# Nanobody variants against a Flavobacteriales SAM-dependent methyltransferase

The target is a SAM-dependent methyltransferase from unclassified Flavobacteriales, and the sequence used may be one domain of it.

Target sequence: MEKSKMKKMKWFENWFDSKYYQILYKNRNQEEAKLLIDNLINKFKPNKYSCFLDLCCGNGRHATYLNKQGFKVDGVDLSDKSLNIARKNKNQNLNFYCEDMREYVKNNKYDFILNLFTSFGYFETKQDNLRVIKNSCKSLKINGYFIIDFFNSEIIKKNIIEKEIKIINDIIFKINKSYDKEFIYKQIEINDKGSKYTFTEKVRLLNKSSFIDLSKGLNLRLEETFGDYYLNPFNELNSDRLIIVFKKINNYE

The site spans helices, strands and loops, with a mix of aromatic, aliphatic and charged side chains. The binder is a 123-residue nanobody (VHH).

Starting binder sequence: QLQLVESGGGLVQAGGSLRLSCTASGFTPYMGWFRQGPGKEREFVASIWAYGGGTYYADSVKGRFTISRDNAKNTLYLQMNSLKSEDTAVYYCAAFSLFPGLGGGPGIEVESWGKGTRVTVSS

A model of the two together, with the target as the first chain:
């Protein structure tokens, strides 16, 4: 039973736990992530006792930042190695769980659920994506918000650089990017002093109407769409991000 | 493959100004500047979006540095005013990847780097 549930998630786990993942992505701009969180707090003005879920929290950096702002935060991630880093900051109001987000539910617990930095589109099937949004809806309180930060598929396709070679610490990364109607792919071929590895990042090409369709039949109402971490309005032709805000509504009308 | 070539570095006295330029071999919608000081890790300085989006600055340079771009020339600029000795660094032009990172990684990956241009601020 557990083997079939984890079968397609093994490539995610192997890549995220790889030292090559850390080496390849070491120079990411991390101040923009704090900017997004700060602007969301300023926009939505959560009260001091608001409870947050950081869904796919990685090493917990953003969950820890939210907790330092005074909020109660749960972080969920599938990578136990990432969570070992995150748990170093654990406290009474900051907890981390090694769980699959397709199965994680805490009925009516959260004022805010954040799925940030393109952590939504990794699943092979639309049904898996439906499970995540359905369970997030169940875990939200009435009037709570589910906020998803995703890439703008049209801008990525338009600006794709298909081939790259990077050399970092004498390790050669040959990167090939492509897309089809459903997915964007990043194949990473690694040569580390003669040892060779290949990983493929695969993310579903979701757009605004994809997320609206996934929310159909749930007590979620689309409240906002933003196009960047400054929370400017979304424009499909030129925004770098697609940030979707759903509000859980009461359907007893 | 996108190529980035910086220019405009040099020696300048504290309190002075310097303007860096970066020419890209093609259009890319999101560009920025990083710097690496002696014995320090490379750090973000500023970024700018091509389509009239916002600019972002590290706290250490806000109010002193101005990022701009000329999309017709594929050229990125950094106007550096009120320079301090702690601004001494190699400054790198960067083009950001819009491709998503996996596994909750923070921020936007840098896809291409320039060679860097040295700025030395003397006291």
């Amino acid at each position: 039973m557990e083997k079939s549930k984890m079968k397609k998630m093994k490539w995610f786990e192997n890549w995220f736990d790889s030292k090559y993942y850390q080496i390849l992505y070491k120079n990411r701009n991390q101040e923009e992530a704090k900017l997004l969180i700060d602007n969301l707090i300023n926009k939505f003005k959560p009260n001091k006792y608001s409870c947050f879920l950081d869904l796919c929290c990685g090493n917990g950096r953003h969950a820890t930042y939210l907790n330092k702002q005074g909020f109660k935060v749960d972080g969920v991630d599938l990578s136990d190695k990432s969570l070992n880093i995150a748990r170093k900051n654990k406290n009474q109001n900051l907890n981390f769980y090694c769980e699959d987000m397709r199965e994680y539910v805490k009925n009516n617990k959260y004022d805010f659920i954040l799925n940030l930095f393109t952590s939504f589109g990794y699943f092979e099937t639309k049904q898996d994506n439906l499970r995540v949004i359905k369970n997030s809806c169940k875990s939200l309180k009435i009037n709570g918000y589910f906020i998803i930060d995703f890439f703008n598929s049209e801008i990525i396709k338009k600006n794709i650089i298909e081939k790259e070679i990077k050399i970092i610490n004498d390790i050669i990364f040959k990167i090939n990017k492509s897309y089809d109607k459903e997915f964007i792919y990043k194949q990473i071929e690694i040569n580390d002093k003669g040892s060779k590895y290949t990983f493929t990042e695969k993310v579903r090409l979701l757009n605004k109407s994809s997320f609206i369709d996934l929310s159909k039949g749930l007590n979620l109402r689309l409240e906002e769409t933003f196009g960047d971490y400054y929370l400017n309005p979304f424009n499909e032709l030129n925004s770098d991000r697609l940030i979707i805000v759903f509000k859980k509504i009461n359907n007893y009308e | 493959q996108l190529q980035l070539v910086e220019s405009g570095g040099g020696l300048v006295q504290a309190g002075g100004s310097l303007r860096l330029s970066c020419t890209a071999s093609g259009f890319t919608p999101y560009m920025g500047w990083f710097r690496q000081g002696p014995g320090k890790e490379r750090e973000f300085v500023a970024s700018i979006w091509a389509y009239g989006g916002g600019t972002y600055y590290a706290d250490s340079v806000k109010g002193r540095f101005t990022i701009s771009r000329d999309n017709a020339k594929n050229t990125l600029y950094l106007q550096m005013n009120s320079l301090k000795s702690e601004d001494t660094a190699v400054y790198y032009c960067a083009a950001f990847s819009l491709f998503p990172g996996l596994g909750g990684g923070p921020g936007i990956e840098v896809e291409s780097w320039g060679k860097g241009t040295r700025v030395t601020v003397s006291s």

Both chains are numbered sequentially, with no antibody numbering scheme. All structures and binding effects are model predictions, so experiments might show something different. Each mutant is made from, and compared with, the best design so far, called the incumbent.

Mutant 1. G101I replaces a binder glycine whose backbone hydrogen-bonds to target Y122. If you make this replacement, predicted binding goes up, and the mutant becomes the incumbent. I101 gives up that bond and lies against target Y21, Y25 and R28. Elsewhere, binder F96 meets target N29, the backbones of binder G103 and V110 bond to target Y21 and N27 respectively, and binder Y56 leaves target Y230. The gain probably comes from covering aromatic surface with a hydrophobic side chain.

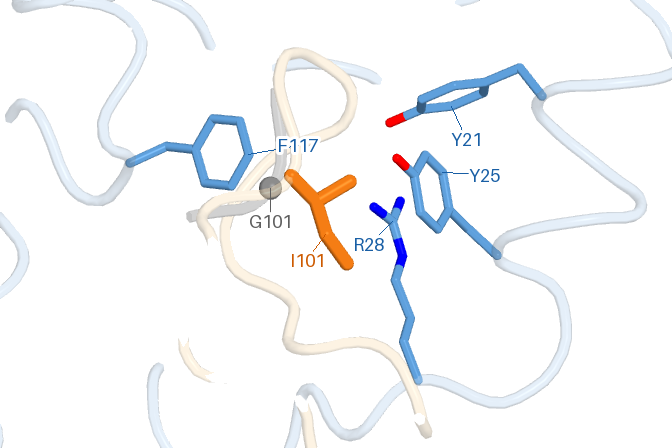
G101I beside target Y21, Y25, R28 and F117, with the old side chain gray, the new one orange and target residues blue. Only one of the repeated predictions is pictured each time, with dashes for its possible hydrogen bonds; the text goes by what most predictions agree on, which may be fewer bonds.

Mutant 2. G54W and G105L replace two binder glycines, the first grazing target Y230 and the second grazing target R28 and the C56–G58 loop. Per the model, the pair appears to compromise binding severely, and the incumbent stays. The mutant cannot be placed reliably on the target, so its contacts are unknown. One or both positions may lack room for a large side chain.

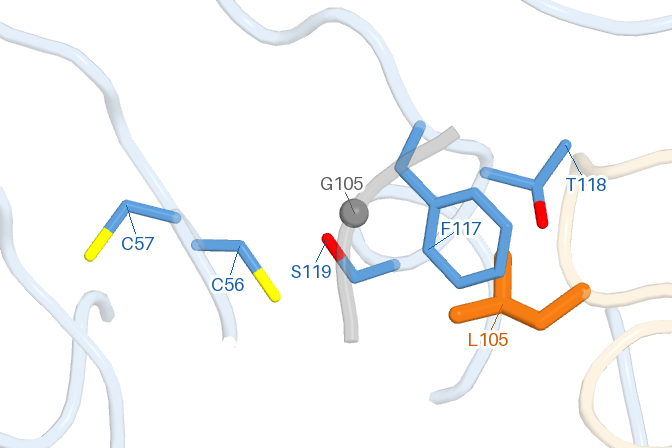
G105L laid onto the earlier design's pose, near target C56, C57, F117 and T118.

Mutant 3. W49Y and L102F are made together. Binder W49 hydrogen-bonds to target E32 and rests against D240, while binder L102 sits among target F12, F16, Y122, E201 and V203, its backbone bonded to Y21. The predicted classification is strongly affinity-reducing, and neither replacement is kept. No dependable complex emerges. Tyrosine may cover less surface than tryptophan, or phenylalanine may fit the leucine's pocket poorly, but the effects cannot be separated.

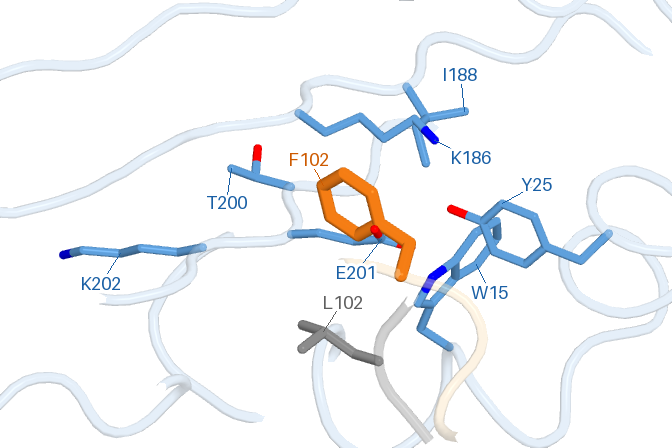
L102F laid onto the earlier design's pose, near target W15, Y25, K186 and E201.

Mutant 4. F99M replaces a binder ring lying against target K177, I184 and K186, and I108V shortens a residue that pairs backbone to backbone with target N29. As a result of the two, computed affinity decreases sharply, leaving the incumbent in place. The bound arrangement is uncertain. Flexible methionine may be a poor substitute for a flat ring on these strands, though the valine could also contribute.

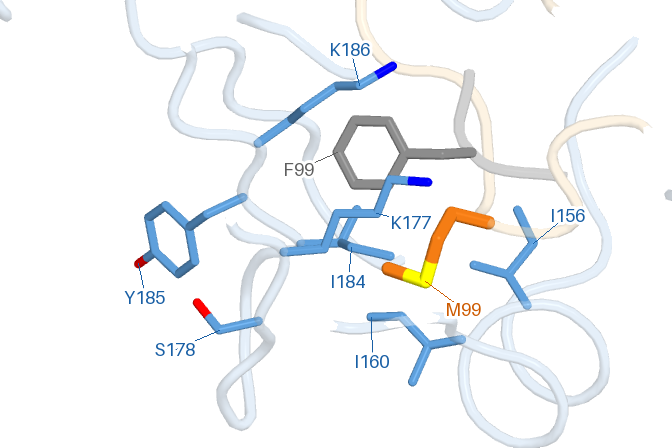
F99M laid onto the earlier design's pose, with target I156, K177, I184 and K186.

Mutant 5. S112Y replaces a binder serine that has no persistent contact with the target. Where this replacement is made, modelled affinity falls steeply, so serine stays. The model finds no convincing placement, and the serine's contacts do not explain the loss.

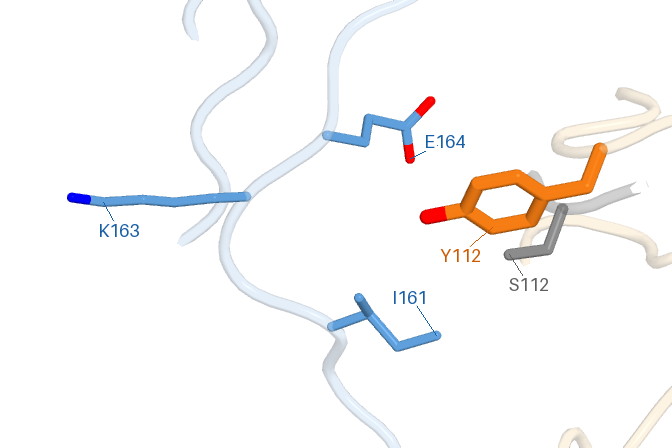
S112Y with target I161, K163 and E164.

Mutant 6. G54F and S97M enlarge two binder residues that only brush target Y230 and K177, respectively. If you make both, predicted binding goes far down, and the incumbent is unchanged. There is no trustworthy structure to inspect. This is a second loss involving an aromatic residue at position 54, which suggests crowding, but each time the accompanying replacement could be responsible.

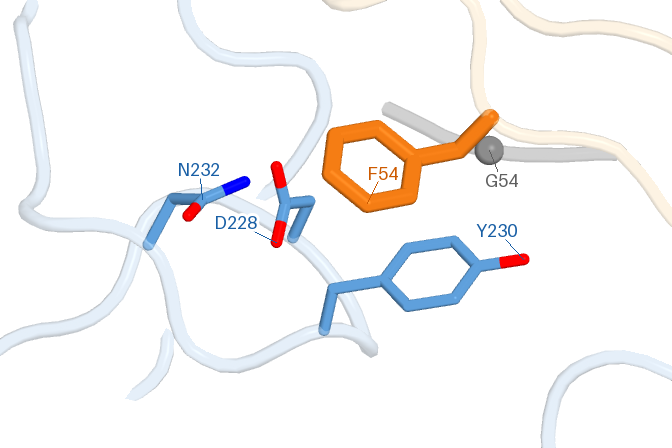
G54F laid onto the earlier design's pose, beside target D228, Y230 and N232.

Mutant 7. F99S changes only the binder phenylalanine that contacts target K177, I184 and K186. Per the prediction, it appears to weaken binding greatly, and F99 is retained. No well-defined binding mode results. Here the loss belongs to position 99 alone. Small, polar serine probably cannot cover the isoleucine and the hydrocarbon stems of the lysines, and a need for the ring would also fit mutant 4.

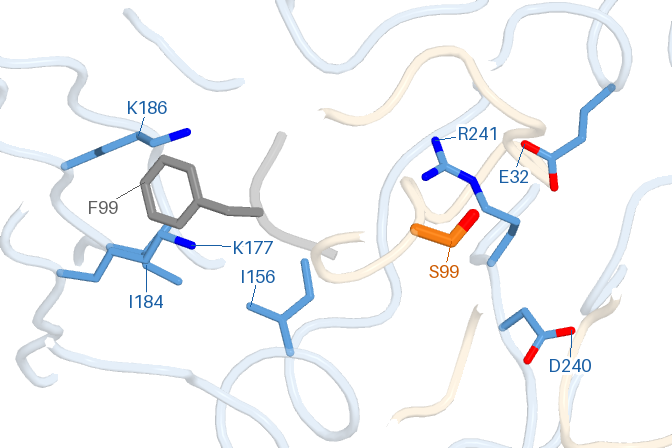
F99S laid onto the earlier design's pose, with target I156, K177, I184 and K186.

Mutant 8. G54N and Y56N introduce two asparagines. Binder G54 lightly touches target Y230, and binder Y56 leans on target E31, E32 and L35. The predicted classification is affinity-enhancing, and both replacements enter the incumbent. N54 hydrogen-bonds to target D228 and rests on Y230, while N56 keeps only the contact with target E32. Binder I108 also reaches target E32, and binder G103 loses its bond to target Y21. The new contacts at 54 plausibly outweigh the reduced packing at 56, although neither replacement is tested alone.

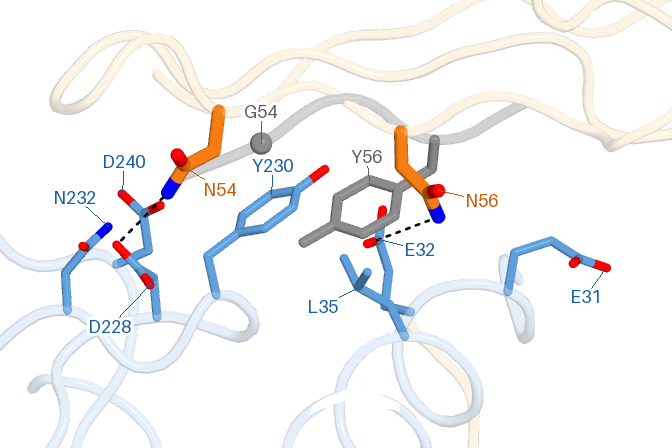
G54N and Y56N with target E31, E32, L35, D228 and Y230.

Mutant 9. I101G removes the binder side chain covering target Y21, Y25 and R28. E109D shortens a glutamate that touches target Y25, lies near the like-charged E164 and forms salt bridges with K166 and K186. As a result of the pair, expected affinity decreases, and the incumbent holds. G101 only skims target R28 and Y122, and D109 keeps Y25 and K166 but loses K186. Backbone bonds from binder P106 to target R28 and binder V110 to target N27 also disappear. Lost packing at 101 fits mutant 1, and aspartate's shorter reach may add to the cost.

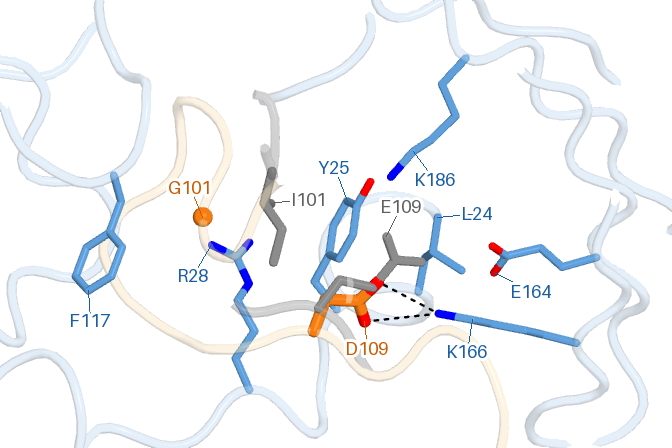
I101G and E109D with target Y25, R28, E164, K166 and K186.

Mutant 10. G103P replaces a binder glycine in faint contact with target F16 and Y21. Where proline is introduced here, predicted affinity drops a long way, and the glycine is kept. The model settles on no clear complex. Proline restricts backbone angles and lacks an amide hydrogen, either of which could upset the shape of this loop.

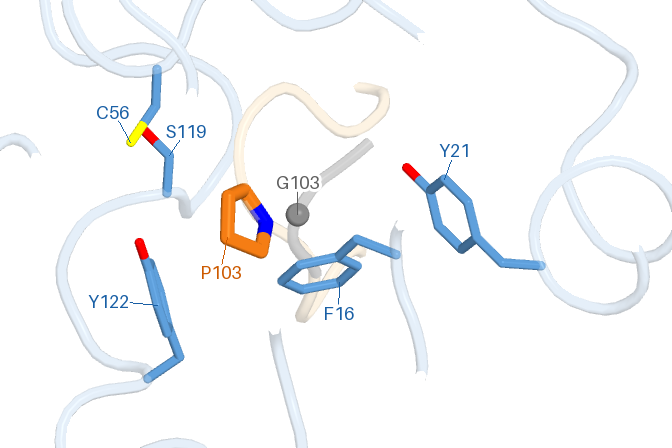
G103P with target F16, Y21, C56 and Y122.

Mutant 11. G52A adds a methyl group where the binder grazes target D240, and P100K replaces a proline seated on target T118 and F151. If you make these two, modelled binding goes down heavily, so neither is carried forward. The binder's position is unresolved. Lysine may bring a charge into a largely nonpolar spot while loosening the loop, though a cost from alanine cannot be excluded.

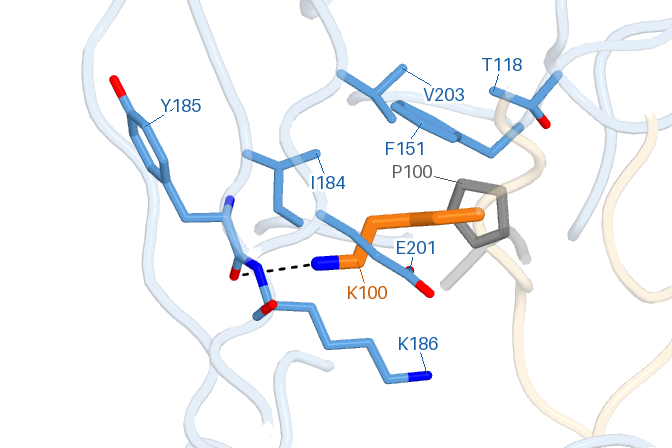
P100K with target T118, F151, I184 and K186.

Mutant 12. G104M replaces a binder glycine that just reaches target Y21 and R28. Per the calculation, it appears to compromise binding badly, and the incumbent stands. No reliable contacts can be assigned. The loop probably needs either the small size or the backbone freedom of glycine here.

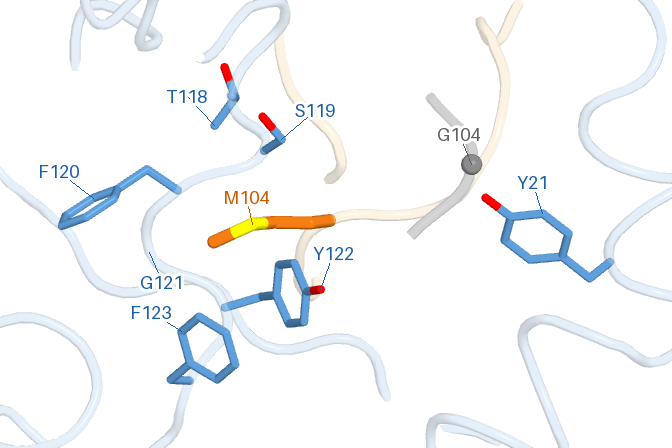
G104M laid onto the earlier design's pose, near target Y21, T118, S119 and Y122.

Mutant 13. Y30R replaces a binder tyrosine that touches and hydrogen-bonds to target E32, and N56Y restores tyrosine where asparagine contacts the same glutamate. The computed classification is affinity-enhancing, making this mutant the incumbent. R30 forms salt bridges with target E32 and D240, and Y56 lies against target E32, L35 and Y230. Binder S97 and G103 gain hydrogen bonds to target K177 and Y21, while binder Q1 loses its packing against target I165 and binder V110 its bond to target N27. Both charge pairing and wider aromatic contact may help, in unknown shares.

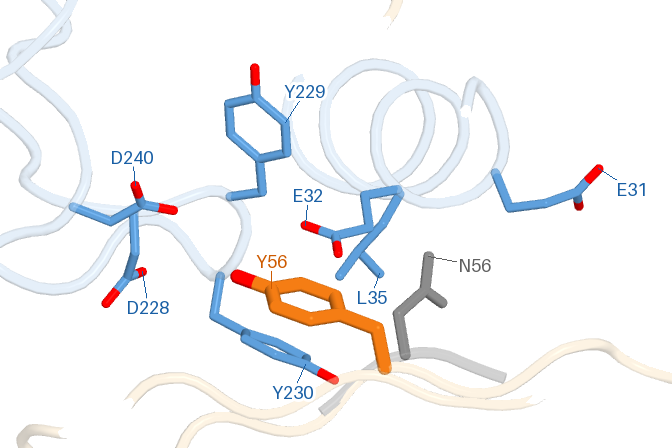
N56Y with target E31, E32, L35 and Y230.

Mutant 14. N54R and Y56R introduce two arginines. Binder N54 bonds to target D228 and touches Y230, and binder Y56 covers target E32, L35 and Y230. As a result of these replacements, predicted affinity decreases greatly, and the incumbent remains. R54 forms a salt bridge with target D228 and a hydrogen bond with N232, and R56 pairs with target E31. However, the earlier packing at both positions is gone, binder F44 leaves target N29, and binder S47 loses its bond to target E32. The new salt bridges, and an added contact between binder E111 and target I161, apparently do not repay those losses.

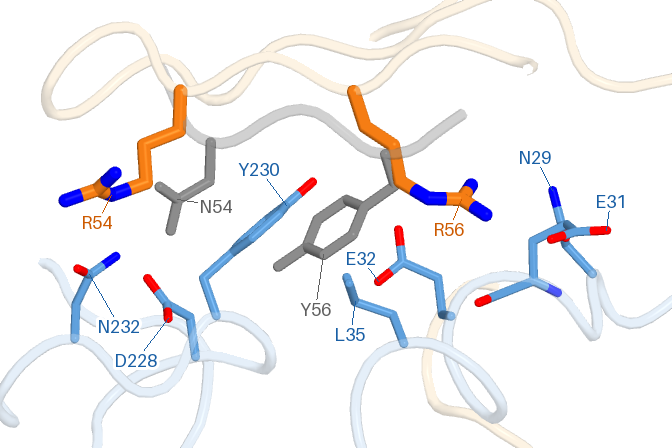
N54R and Y56R with target E31, E32, D228, Y230 and N232.

The best design overall is mutant 13, which differs from the start by Y30R, G54N and G101I. It is predicted to bind far better than the start, and its interface is modelled with confidence.

Final binder sequence: QLQLVESGGGLVQAGGSLRLSCTASGFTPRMGWFRQGPGKEREFVASIWAYGGNTYYADSVKGRFTISRDNAKNTLYLQMNSLKSEDTAVYYCAAFSLFPILGGGPGIEVESWGKGTRVTVSS

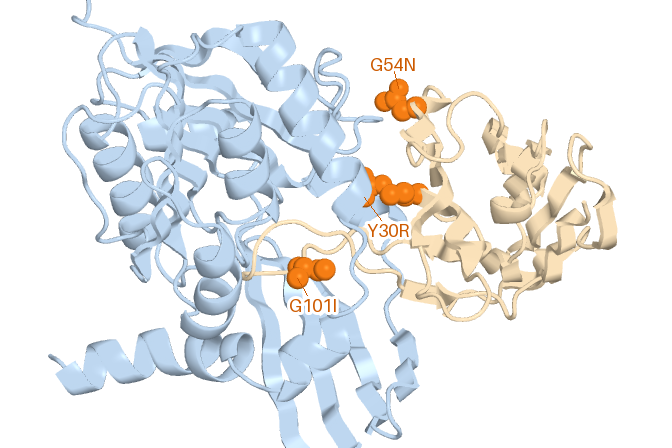
The whole final complex, with the target pale blue, the binder pale orange and side chains that differ from the start as orange spheres.

The predictions favor an interface carried largely by the binder's long loop at 97–111. It wants an aromatic ring at 99 against target K177, I184 and K186, and a hydrophobic side chain such as isoleucine at 101 against target Y21, Y25 and R28. Glycine is favored at 103 and 104. The best design also keeps W49, P100, L102, G105 and a glutamate at 109 that reaches target K166 and K186, although these are tested only in paired replacements.

Outside that loop, the favored combination is arginine at 30 between target E32 and D240, asparagine at 54 bonding to target D228, and tyrosine at 56 against target L35 and Y230. The predictions argue against filling or stiffening the loop at 103–105, removing the ring at 99 and placing tyrosine at 112. With less certainty, they also disfavor large side chains at 54 and trading the packing at 54 and 56 for salt bridges.